The target was a bacterial serine acetyltransferase.

Target sequence: MLEHYGLGVVIHPNVTIGNNVRIYQHVTVAVRSAIGSPHRIYIGNNVLIGAGAVIVSPENQGLSIGDNVKIGANAVVTKDVPSDTTVVGVPAIPIARTTSI

Starting binder sequence: SSSELEFEGAYIIADVFEKYPELAEKIAEAAAEVEAEEAGEDHGMSPSQRTLVITQKAMIRTLNKEKKSDKDAKALIKKMKANIKALEAQ

All structures and binding outcomes described here came from computation, and none was measured.

## Round 1: A10L

A10L scored far below the starting design, which served as the reference. Ala10, in the binder's first helix, had rested its methyl group against the target's Val56. With leucine there, the complex could not be modelled reliably. Leucine suits a hydrophobic neighbor chemically, so the likely difficulty was a lack of room.

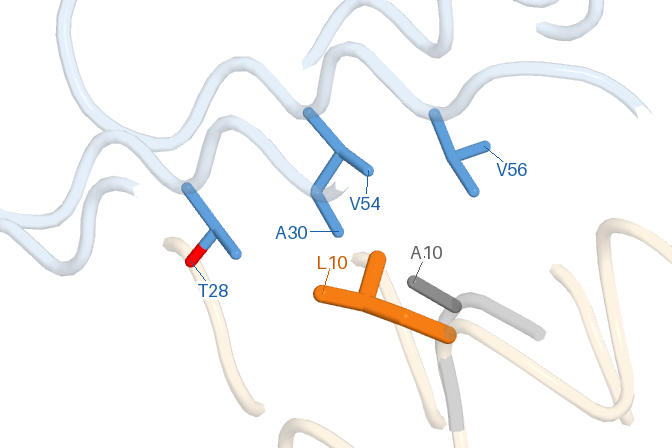
A10L near the target's Thr28, Ala30, Val54 and Val56, with the old side chain in gray, the new one in orange and target residues in blue. Each close-up shows one of several predicted models, with close polar atoms joined by dashes; the text counts only contacts that most of the models share.

## Round 2: F7A+S46A

The calculation disfavored F7A+S46A. The binder's Phe7 had spread its ring across the target's Val10, His12, Thr28 and Ala30, while Ser46, in a binder loop, had touched the target's His26. The variant's placement was uncertain. Losing a broad aromatic surface was a plausible cause, although the two mutations were not tested separately.

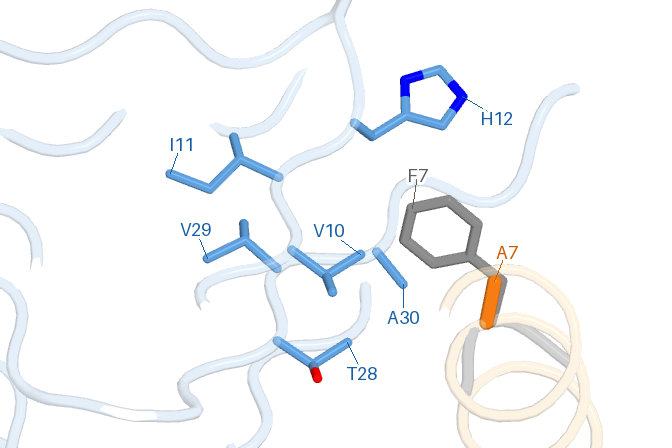
F7A with the target's Val10, Ile11, His12, Thr28, Val29 and Ala30.

## Round 3: E6W

Computed binding went down with E6W. Glu6, in the binder's first helix, had formed a hydrogen bond with the target's Thr28. No dependable arrangement emerged for tryptophan, whose bulky ring cannot accept a hydrogen bond as a carboxylate does. Either the added size or the missing acceptor could have mattered.

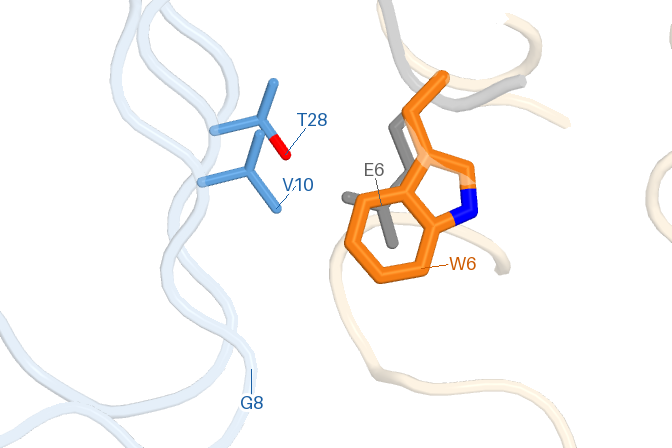
E6W beside the target's Gly8, Val10 and Thr28.

## Round 4: A10L+E18D

A10L+E18D was predicted to diminish binding sharply. The binder's Glu18 had made a salt bridge with the target's Arg32, touched Pro58 and hydrogen-bonded to the backbone of Glu59, despite that residue's like charge. Aspartate kept the charge on a shorter arm, but its contacts could not be established. Since A10L alone had already caused a large drop, little could be learned about E18D.

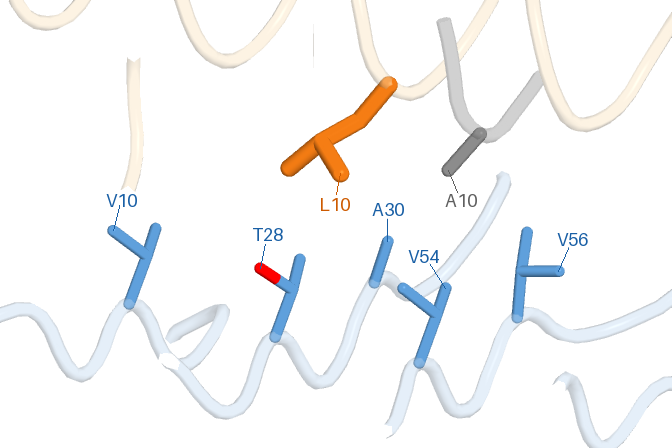
A10L with the target's Val10, Thr28, Ala30, Val54 and Val56.

## Round 5: Y11I

Y11I scored below the reference. Tyr11, in the binder's first helix, had lain against the target's Ala30, Val31 and Arg32 and formed a hydrogen bond with the Val31 backbone. Isoleucine retained only the contact with Arg32, and the binder's Glu18 also lost touch with the target's Pro58. The site appeared to reward tyrosine's reach and polar tip, which a shorter aliphatic group could not supply.

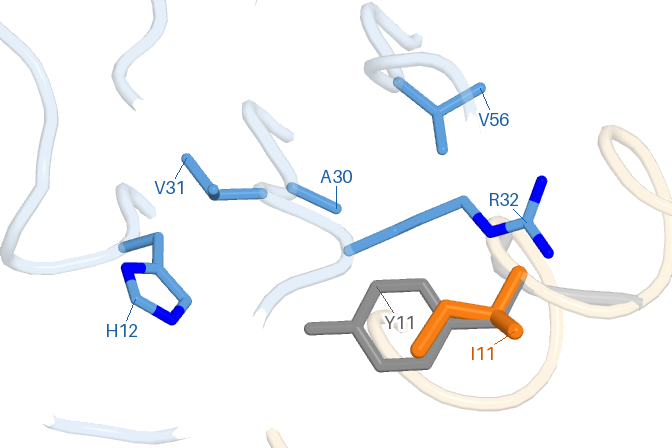
Y11I among the target's His12, Ala30, Val31, Arg32 and Val56.

## Round 6: F17K

F17K was strongly disfavored by the calculation. The ring of the binder's Phe17 had covered the target's Thr78 and Pro91, and the lysine variant had no well-defined binding mode. Aromatic faces stack well on proline, so a flexible, charged chain was probably a poor substitute on this patch.

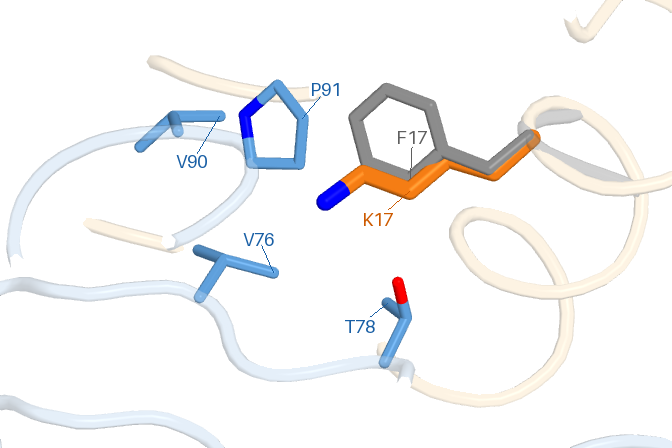
F17K, overlaid on the reference pose, with the target's Val76, Thr78, Val90 and Pro91.

## Round 7: A24K

A24K was predicted to be harmless but no real help, and the reference stayed unchanged. Ala24, in the binder's second helix, had touched the target's Pro91. Lysine preserved that contact while bringing its positive charge near the target's Lys79. The position evidently had room for a long side chain, even with a potential repulsion nearby.

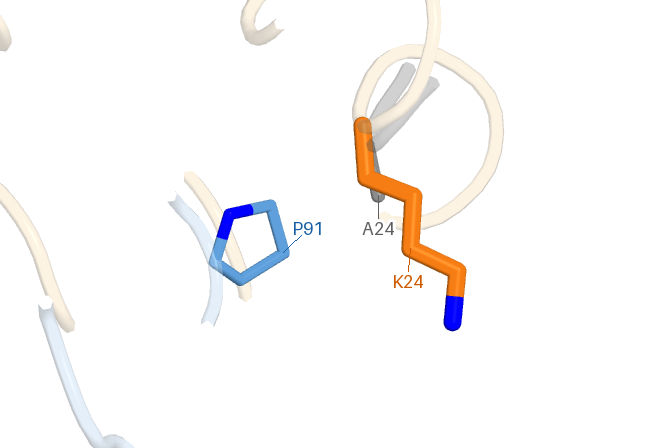
A24K next to the target's Pro91.

## Round 8: E6K+A10K

With E6K+A10K, computed binding fell steeply. The binder gave up both the carboxylate that had bonded to the target's Thr28 and the methyl group that had met Val56, and the model could not settle its position. Crowding at position 10 would fit the leucine result, but the charge reversal at position 6 may also have contributed.

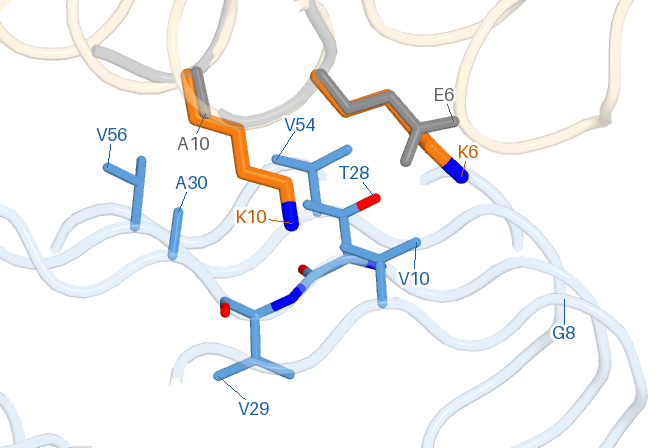
E6K+A10K, overlaid on the reference pose, with the target's Gly8, Val10, Thr28, Val29, Ala30, Val54 and Val56.

## Round 9: T55I

The calculation placed T55I far below the reference. Thr55, in the binder's third helix, had leaned on the target's Val90. Isoleucine might seem a natural partner for valine, yet it gave no trustworthy complex. Its greater bulk or its lack of a hydroxyl could have been responsible; the original contact did not explain so large a loss.

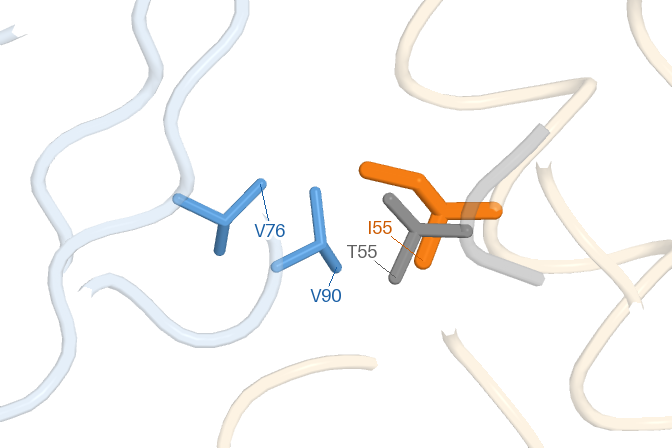
T55I near the target's Val76 and Val90.

## Round 10: D15Q

D15Q left computed binding essentially unchanged and was not carried forward. Asp15, in the binder's first helix, had formed a salt bridge with the target's Arg32 while sitting close to the negatively charged Glu59. Neutral glutamine only grazed Arg32. The loss of an attraction and the relief of a repulsion may have roughly cancelled.

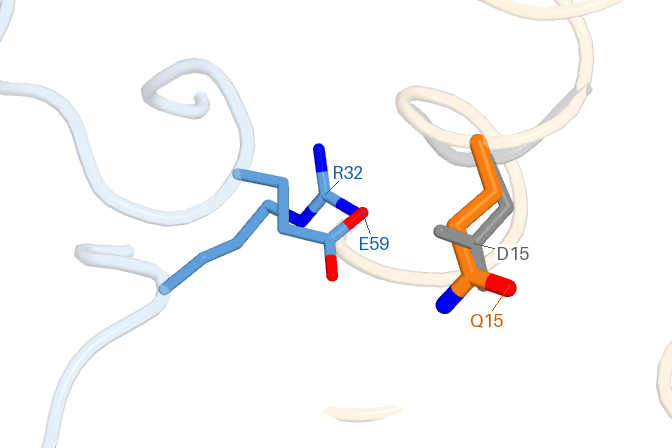
D15Q with the target's Arg32 and Glu59.

## Round 11: A10R

A10R was predicted to be very harmful. Where the binder's alanine had fitted against the target's Val56, arginine introduced a long chain and a charge that is costly to bury. The resulting model was too uncertain to reveal new contacts, but the outcome agreed with a tight, nonpolar site.

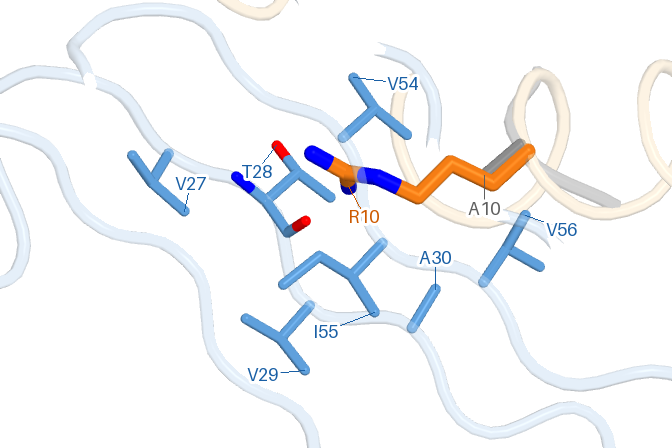
A10R, overlaid on the reference pose, with the target's Val27, Thr28, Val29, Ala30, Val54, Ile55 and Val56.

## Round 12: A10V

A10V scored far below the reference. Valine was a modest, uncharged enlargement of the binder's Ala10, yet the fit against the target's Val56 gave way to an unresolved complex. Valine is also less comfortable in helices, but size was the simplest explanation common to valine, leucine and arginine.

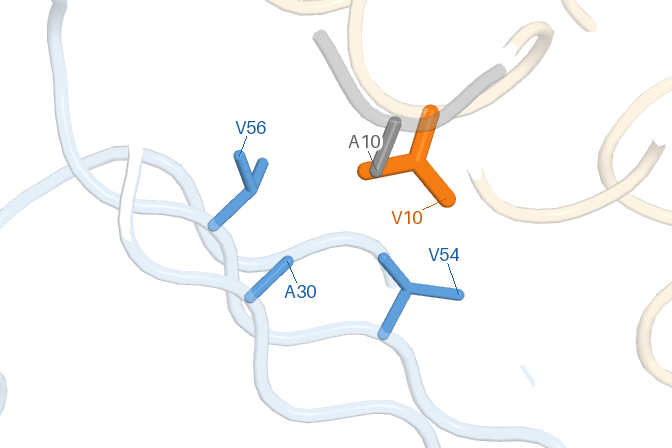
A10V facing the target's Ala30, Val54 and Val56.

## Round 13: E6Q+A24L

E6Q+A24L was predicted to diminish binding. The binder's Glu6 had bonded to the target's Thr28 and its Ala24 had touched Pro91; neither contact could be assessed in the variant. Position 24 had tolerated lysine, which cast some suspicion on the loss of glutamate's charge. Branched leucine has different spatial needs, however, so the cause remained open.

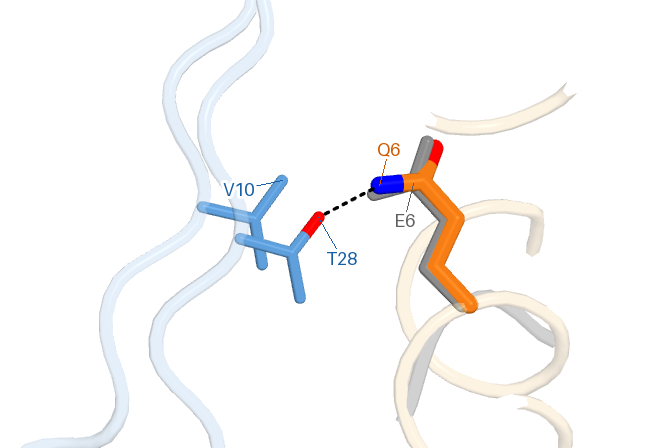
E6Q beside the target's Val10 and Thr28.

## Round 14: A28S+P47M

A28S+P47M was predicted to boost binding and became the new reference. In the binder's second helix, Ala28 had only brushed the target's Val90 and Pro91, whereas serine made a hydrogen bond to the Val90 backbone.

In the third helix, Pro47 had touched the target's His26. Methionine kept that contact, reached Ala51 and added a hydrogen bond from its own backbone to His26. Proline lacks a backbone NH, so replacing it may have supplied a missing donor. Both mutations made new contacts, and the gain could not be apportioned between them.

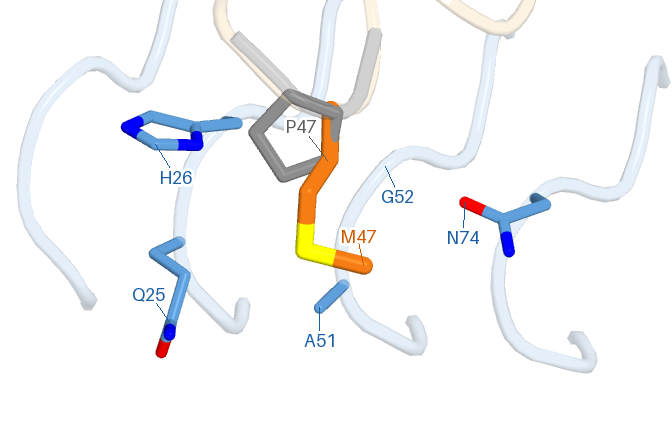
P47M with the target's Gln25, His26, Ala51, Gly52 and Asn74.

## Round 15: F7Q+F17M

Computed binding dropped heavily with F7Q+F17M. In the new reference, the binder's Phe7 still covered the target's Val10, His12, Thr28 and Ala30, and Phe17 met Val90 as well as Thr78 and Pro91. With both rings gone, no reliable docking was found. Polar glutamine and flexible methionine presumably could not, as a pair, reproduce those flat hydrophobic surfaces.

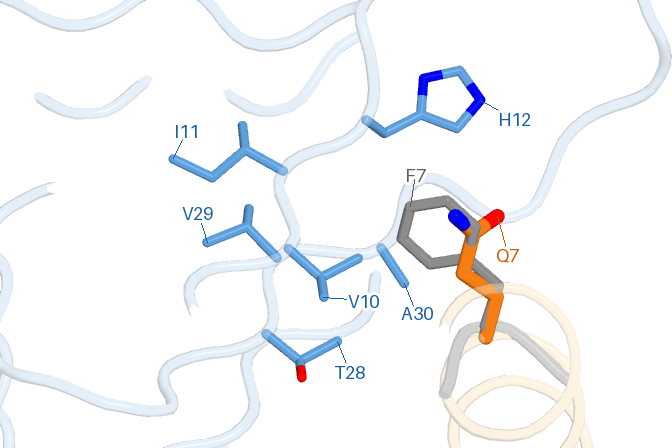
F7Q with the target's Val10, Ile11, His12, Thr28, Val29 and Ala30.

## Round 16: D15N+A24T

The calculation favored D15N+A24T, and both mutations joined the reference. The binder's Asn15 gave up the salt bridge, making only slight contact with the target's Arg32, but also removed the like charge near Glu59. Thr24 touched the target's Pro91 as alanine had, while the binder's Ser48 lost a contact with the target's Val27.

These contacts did not readily explain the gain. Glutamine had also neutralized position 15 without a predicted benefit, so charge removal alone seemed insufficient. Asparagine's shorter length or threonine's fit may have mattered.

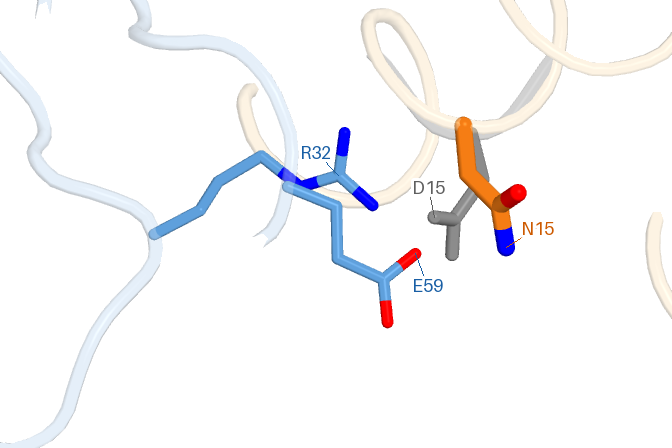
D15N with the target's Arg32 and Glu59.

## Round 17: A10L+M47Y

A10L+M47Y was heavily disfavored by the calculation. The binder's Ala10 had met the target's Val56, and Met47 had engaged His26 and Ala51, but the variant could not be placed with any certainty. Leucine at position 10 had been enough for a large predicted loss before, so this round gave no separate verdict on tyrosine at position 47.

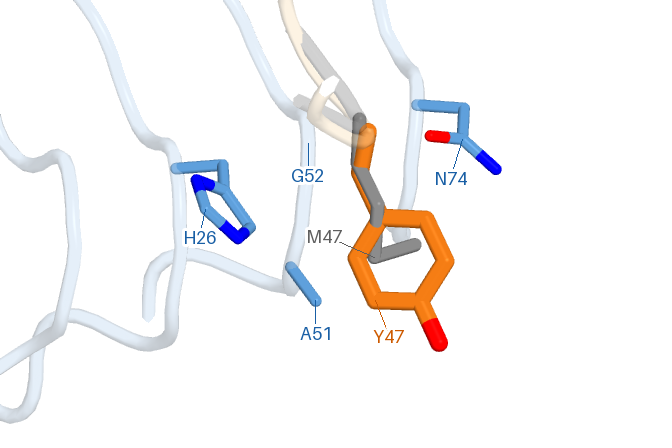
M47Y near the target's His26, Ala51, Gly52 and Asn74.

## Round 18: L52I

L52I scored above the reference and was kept. Leucine and isoleucine at this position in the binder's third helix both lay against the target's Val54, and the binder's Ser48 regained its contact with the target's Val27. Moving the side-chain branch closer to the backbone may have seated the helix better without changing the residue's size.

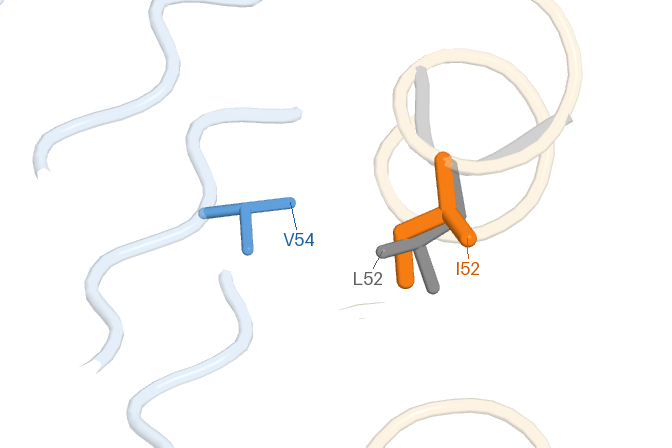
L52I against the target's Val54.

## What the predictions favored

The best design combined D15N+A24T+A28S+P47M+L52I and scored far above the starting design.

Final binder sequence: SSSELEFEGAYIIANVFEKYPELTEKISEAAAEVEAEEAGEDHGMSMSQRTIVITQKAMIRTLNKEKKSDKDAKALIKKMKANIKALEAQ

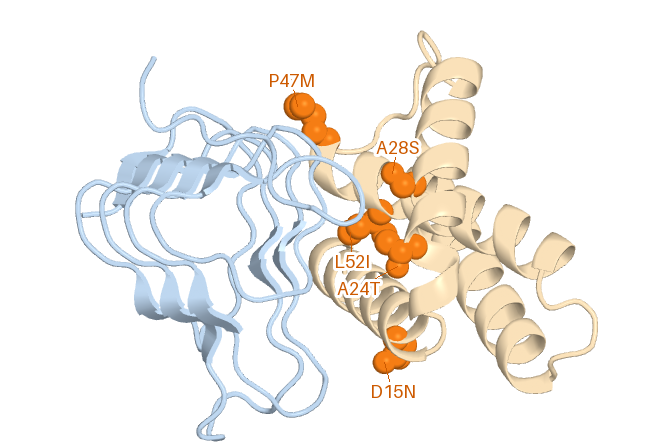
The final complex, with the target in pale blue, the binder in pale orange and side chains that differ from the start as orange spheres.

Along the binder's first helix, the predictions favored large aromatic residues interspersed with small ones. Phe7 covered the target's patch around Val10 and Ala30, Tyr11 reached the Val31 backbone, and Phe17 lay over Thr78, Val90 and Pro91. Single mutations supported the rings at positions 11 and 17, while the evidence for Phe7 came only from pairs. Ala10 and the untested Ala14 sat against the target's Val56, and every enlargement of Ala10 was strongly disfavored.

Among the binder's polar residues, Glu6 bonded to the target's Thr28, and every variant that replaced it scored lower. Glu18 kept its salt bridge to the target's Arg32, whereas position 15 did not need a charge: in the final model, neutral Asn15 hydrogen-bonded to that same arginine.

On the second helix, the favored design used small hydroxyl-bearing residues, with Thr24 against the target's Pro91 and Ser28 bonded to the Val90 backbone. On the third, Met47 and Ser48 used their backbones to bond with the target's His26, Thr51 bonded to the Gly52 backbone, Ile52 met Val54, and Thr55 met Val90.

Overall, the predictions favored keeping the aromatic contacts, satisfying the target's exposed backbone groups and refining hydrophobic shape. They argued against anything larger than alanine at binder position 10, tryptophan at 6, lysine at 17, and isoleucine at 11 or 55.